The target is small ribosomal subunit protein bS6 from Alphaproteobacteria.

Target sequence: MAYYESVLVFRQDLTEPQVKEKAAKFTEIIKELGGNVKSTEFWGLKNLAYVIRKNRKAHYVMLNIELPGEQIAELERRSRIDEDVIRFLNVRVDELATTPSVMMKKNNEEGE

Starting binder sequence: GETFKEKLKREIYRLARKNGVKAEIDPDSNLELGHIRLTVGKSPKKRKERFLLEILEAILKLENQ

Predicted starting complex, target first:
Amino acid sequence: MAYYESVLVFRQDLTEPQVKEKAAKFTEIIKELGGNVKSTEFWGLKNLAYVIRKNRKAHYVMLNIELPGEQIAELERRSRIDEDVIRFLNVRVDELATTPSVMMKKNNEEGE
Amino acid sequence: GETFKEKLKREIYRLARKNGVKAEIDPDSNLELGHIRLTVGKSPKKRKERFLLEILEAILKLENQ
């Protein structure tokens, strides 16, 4: 098993329920590939630095996953073909975080 | 000239330096297809996450050039 922080970026015109449905779909894909999603973080609708295909914002979702290392290419293929995913990034890590990402914390917790 | 893969690789390492993050692009990454896999050394979570967001935006910028 390898550990990844997988960031998915969805087109802005999805509703929040649709974003949650997408996260659930990718959770099932990861399970199908022999992996597991340890936690899911919804980072919210964020401004893009550049306008892309009329998107000025995008929905960011991060999945903390375990996945057989040979299956990351198939996860990437599934991510690339999804019409609602405009970008994705997979970060291999030695261990998954046990605390929420900074994107989930309020400003008054800075410095951690 | 410099290919998209070469521009993206250079930009990822520039952003790693900018944010004080040790990162390596996995050799199996298919950067031509936008498949980015990174190995990131231990870093403050805030710096790592800023770095990742900047990479995602840099990809979008390079694809519009």

All structures and outcomes here are computed predictions, and none has been checked by experiment.

## Round 1: I36K

The loop swap I36K is predicted to be damaging relative to the starting binder, which remains the reference. Ile36 rests against target Leu89 and shares a backbone hydrogen bond with target Asn90. The lysine variant cannot be placed reliably, perhaps because a charge sits poorly beside that leucine.

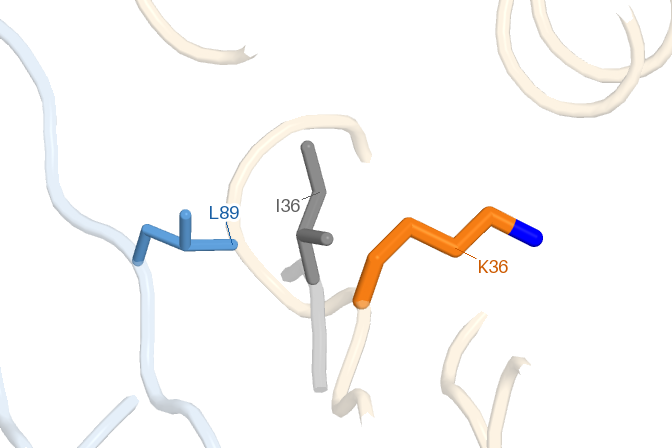
I36K beside target Leu89, with the old side chain in gray, the new one in orange and the target in blue. Here and below, any dashes link polar atoms that lie close in one sampled model; the text counts only contacts that most of the models share.

## Round 2: L38D

With L38D, predicted affinity decreases sharply, and the swap is dropped. Binder strand residue Leu38 touches target Leu89 and pairs its backbone with target Asn90 and Arg92. No dependable binding geometry emerges with aspartate, which is a poor strand former and probably costly to bury here.

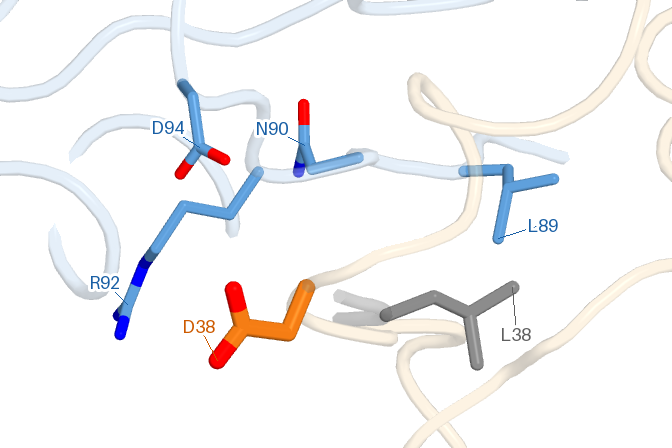
L38D laid onto the reference pose, with target Leu89, Asn90, Arg92 and Asp94.

## Round 3: L33Q

L33Q is predicted to be tolerated, leaving the reference unchanged. Binder loop residue Leu33 meets target Arg80 through packing and a backbone hydrogen bond, whereas glutamine only grazes it. Those interactions appear dispensable, though a new contact between binder Asn64 and target Tyr50 may compensate.

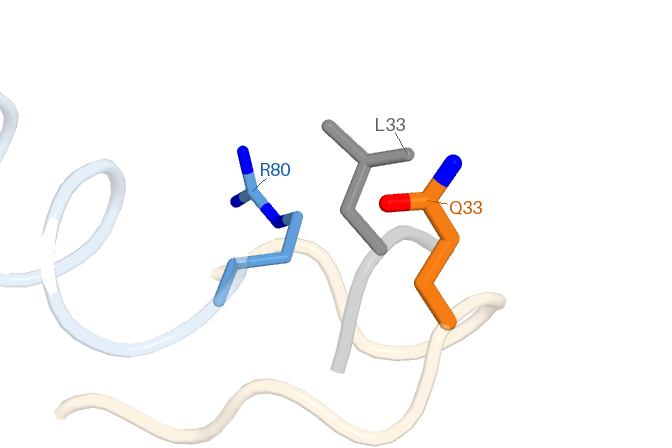
L33Q beside target Arg80.

## Round 4: L53M

The calculation is indifferent to L53M, so leucine stays. At this position in the binder's second helix, methionine keeps the contact with target Tyr60 and trades target Met103 for Trp43. One hydrophobic contact seems to substitute for another.

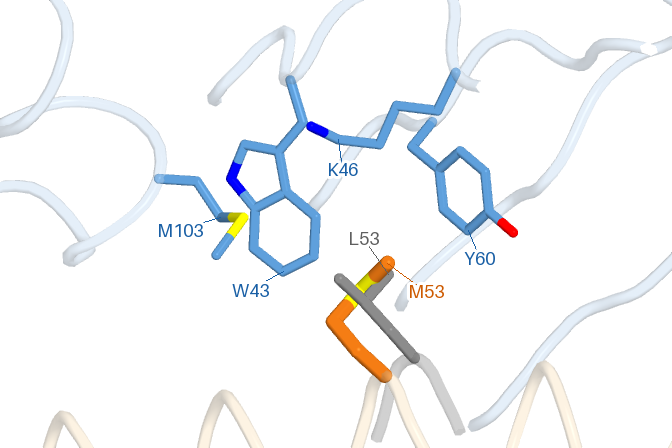
L53M among target Trp43, Lys46, Tyr60 and Met103.

## Round 5: H35N

H35N leaves predicted affinity about level and is not kept. Binder loop residue His35 lies against target Glu76, Arg80 and Phe88. Asparagine still touches Glu76 and hydrogen-bonds to Arg80 but loses Phe88, plausibly an even exchange.

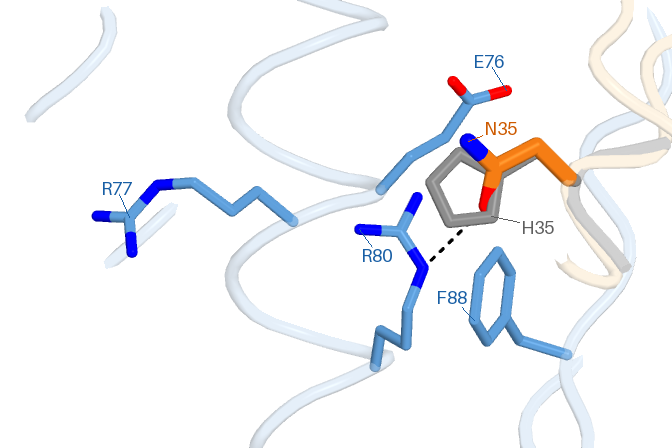
H35N with target Glu76, Arg77, Arg80 and Phe88.

## Round 6: H35E

H35E is favored by the calculation and enters the reference. Glutamate keeps histidine's contacts with target Arg80 and Phe88, gives up Glu76 and forms a salt bridge with Arg80. Pairing charges while retaining the aromatic contact may explain its advantage over both histidine and asparagine. Elsewhere, binder Leu60 gains contact with target Leu48.

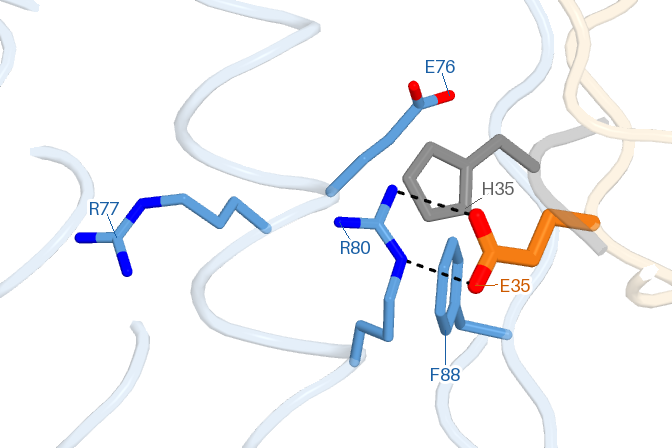
H35E with target Glu76, Arg77, Arg80 and Phe88.

## Round 7: L38W and L52Y

Together, L38W and L52Y are predicted to destabilize the complex, and the pair is set aside. Binder Trp38 still covers target Leu89 and Val91 but loses the backbone hydrogen bond to Asn90. On the binder helix, Tyr52 keeps leucine's contacts, reaches target Trp43 and hydrogen-bonds to target Glu5. Two larger rings may crowd the same patch, but this round cannot separate their effects.

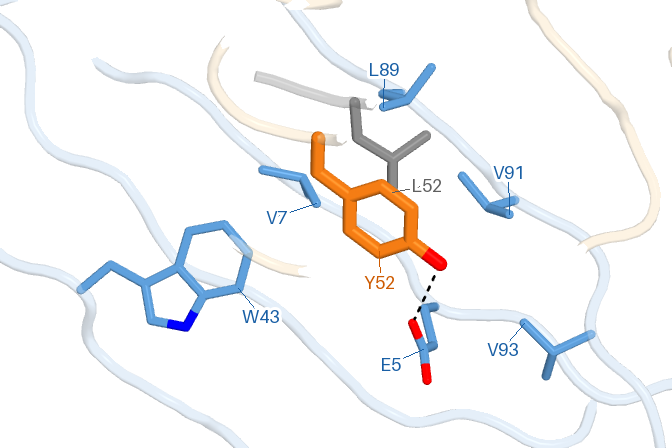
L52Y, one of the paired swaps, with target Glu5, Trp43, Leu89 and Val91.

## Round 8: E49Q

E49Q is neutral in the calculation, and the reference stands. Binder helix residue Glu49 touches and hydrogen-bonds to target Ser101 and Val102. Glutamine holds only Ser101, suggesting that neither the negative charge nor the Val102 contact adds much.

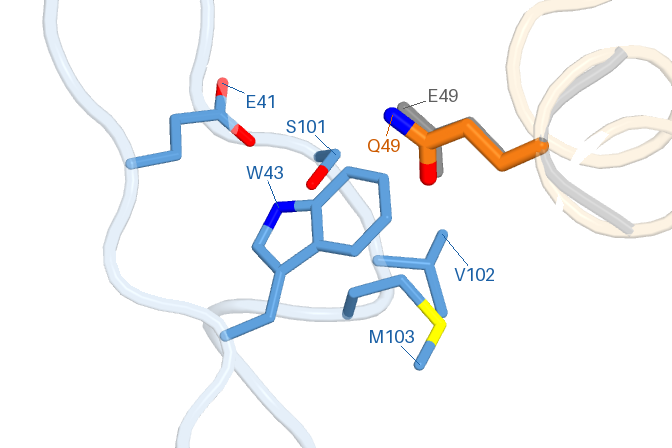
E49Q near target Trp43, Ser101 and Val102.

## Round 9: R37H and L38E

The combination of R37H and L38E is strongly disfavored by the calculation and is discarded. In the reference, binder Arg37 touches target Ile72 and forms a salt bridge with Glu76, while binder Leu38 covers target Leu89 and Val91. The variant has no trustworthy placement. An acid at position 38 echoes round 2, although losing the arginine may also contribute.

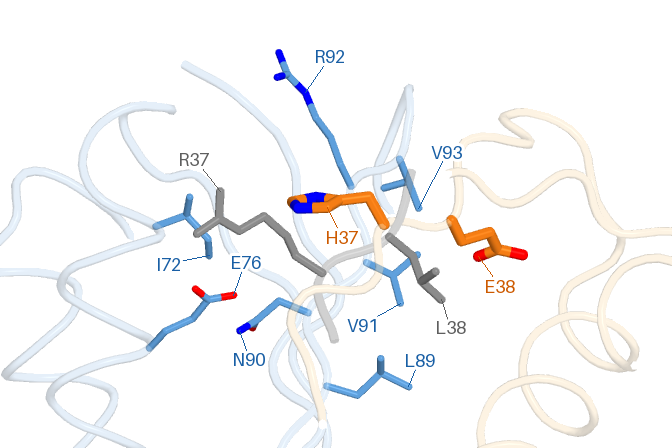
R37H and L38E laid onto the reference pose, with target Ile72, Glu76, Leu89 and Val91.

## Round 10: K45Q

Predicted affinity hardly moves with K45Q, so lysine is retained. Binder helix residue Lys45 hydrogen-bonds to the target backbone at Thr99 and Pro100. Glutamine bonds to both the backbone and side chain of Thr99, apparently an adequate substitute.

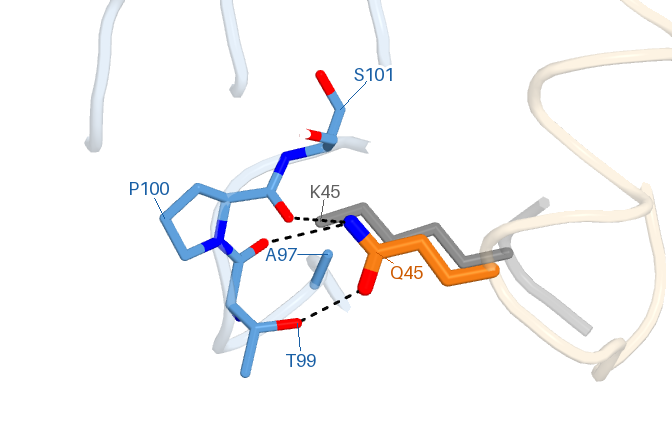
K45Q beside target Ala97, Thr99, Pro100 and Ser101.

## Round 11: E49K

E49K is predicted to be advantageous and is carried forward. Binder residue 49 leaves target Ser101 and Val102 to lie against Trp43. Binder Lys45 also exchanges its hydrogen bonds to the target backbone for a salt bridge with target Glu41. Since simply removing the charge is neutral in round 8, the gain may come from lysine's long, cationic side chain meeting the aromatic ring, or from the accompanying rearrangement.

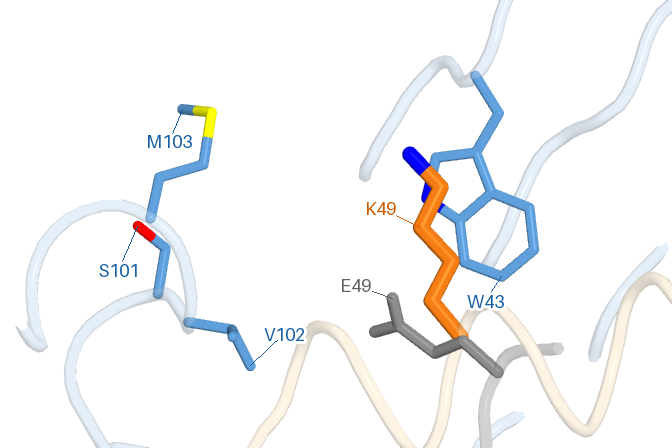
E49K with target Trp43, Ser101, Val102 and Met103.

## Round 12: L56F

L56F is predicted to be tolerated, with no change of reference. Binder helix residue Leu56 contacts target Val9, Tyr60 and Leu89, and phenylalanine adds Val7, Arg87 and Phe88. Binder Glu57 loses target Ala49, but the contacts do not clearly explain why the broader coverage brings no gain.

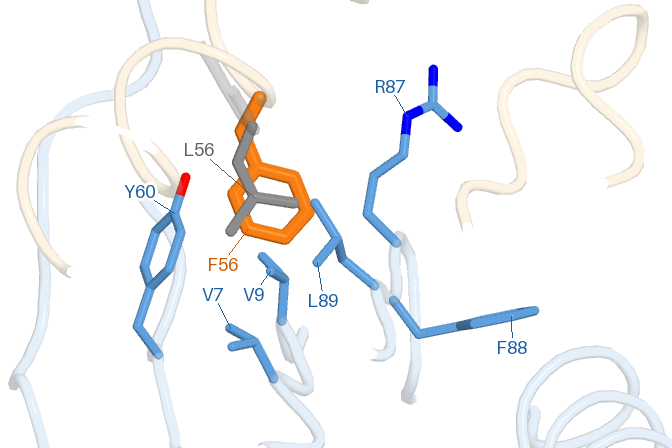
L56F among target Val7, Val9, Tyr60, Arg87, Phe88 and Leu89.

## Round 13: L52Y

With L52Y alone, predicted affinity increases greatly, and this variant becomes the reference. Tyrosine preserves leucine's contacts with target Leu89 and Val91, reaches Val7 and hydrogen-bonds to Glu5. A ring tipped with a hydroxyl seems well suited to a hydrophobic patch with an acidic edge. This points to Trp38 as the likely liability in round 7, though that variant also lacks E49K.

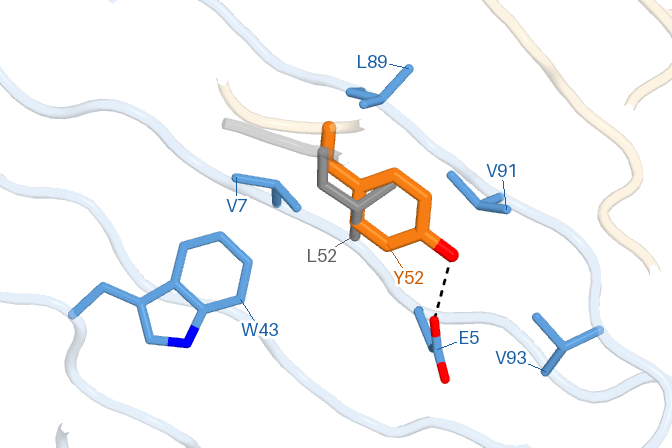
L52Y with target Glu5, Val7, Leu89 and Val91.

## Round 14: E35N and K45A

Pairing E35N with K45A is predicted to be damaging, and neither is kept. Binder Asn35 touches target Glu76 and Phe88 but has no salt bridge to Arg80. Binder Ala45 touches target Met104 and gives up the bridge to Glu41. The lost charge pairs are a likely cause, with the share of each unknown.

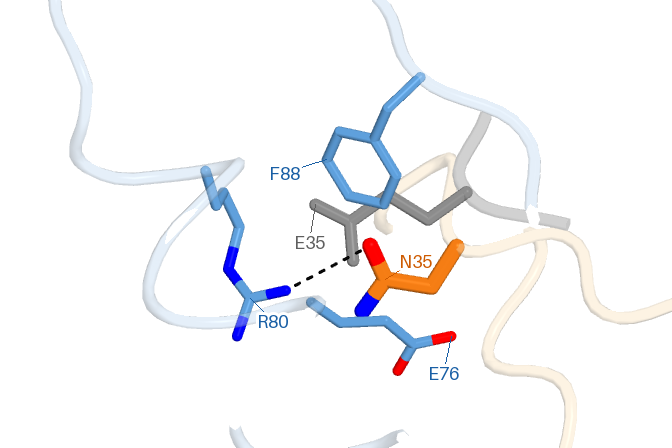
E35N, one of the paired swaps, with target Glu76, Arg80 and Phe88.

## Round 15: I36P and L56F

I36P and L56F together are predicted to stabilize the complex, and both join the reference. Binder Pro36 only brushes target Leu89 and Asn90, losing isoleucine's backbone hydrogen bond, while neighboring Arg37 gains contact with target Asn90. Binder Phe56 spreads over the same target residues as in round 12. Proline may stiffen the loop or leave room for the ring. However, it is never tested alone, and Tyr52 is now present, so neither swap can take sole credit.

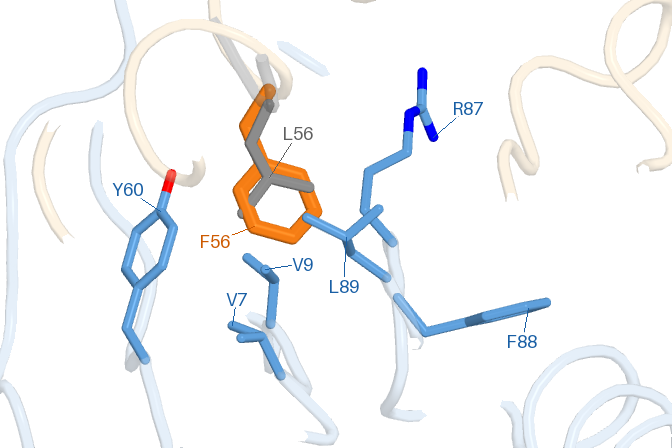
L56F, one of the paired swaps, among target Val7, Val9, Tyr60, Arg87, Phe88 and Leu89.

## Round 16: K45H

K45H makes no appreciable difference to predicted affinity and is not adopted. Binder Lys45 forms a salt bridge with target Glu41 and touches Ala97, whereas histidine only hydrogen-bonds to Glu41. A polar partner appears sufficient here.

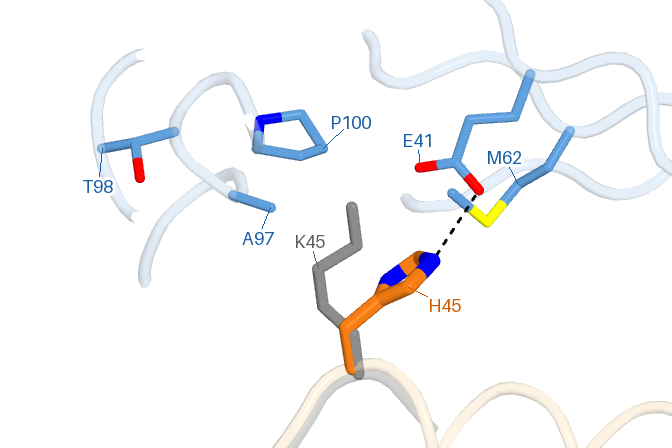
K45H near target Glu41, Met62 and Ala97.

## The highest-ranked design

The round 15 variant ranks highest, with predicted affinity far above that of the start. It carries H35E, I36P, E49K, L52Y and L56F.

Final binder sequence: GETFKEKLKREIYRLARKNGVKAEIDPDSNLELGEPRLTVGKSPKKRKKRFYLEIFEAILKLENQ

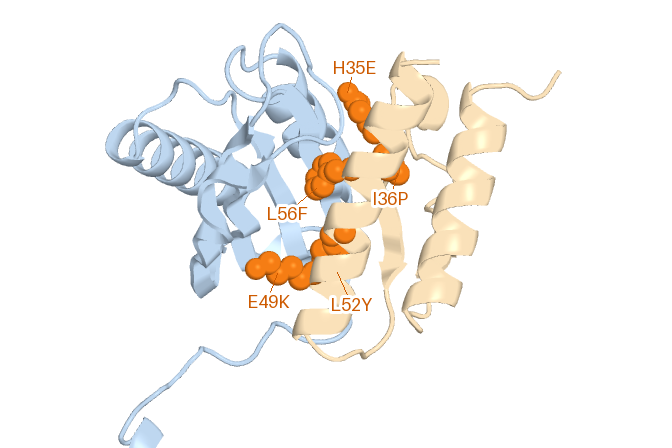
The final complex, with the target in pale blue, the binder in pale orange and the side chains that differ from the start as orange spheres.

## What the predictions favor

The predictions favor a binder that pairs a strand with target Asn90 and Arg92 and covers the hydrophobic sheet face formed by Val7, Val9, Tyr60, Leu89 and Val91. Binder Leu38 and Tyr52 appear central, the first supplying a moderately sized nonpolar side chain and the second a ring whose hydroxyl reaches target Glu5. Binder position 53 accepts leucine or methionine. Position 56 accepts leucine or phenylalanine, with the latter favored in combination with Pro36.

Around this core, the calculation prefers glutamate at binder position 35, facing target Arg80, and lysine at 49, against target Trp43. Binder Arg37 pairs with target Glu76, though its contribution is not isolated. Binder position 45 tolerates several hydrogen-bonding side chains, and position 33 tolerates glutamine.

The clearest thing to avoid in these predictions is charge beside the hydrophobic patch, especially an acid at binder position 38 and also lysine at 36. Paired swaps further caution against tryptophan at 38 and against removing the salt bridges at 35 and 45 together.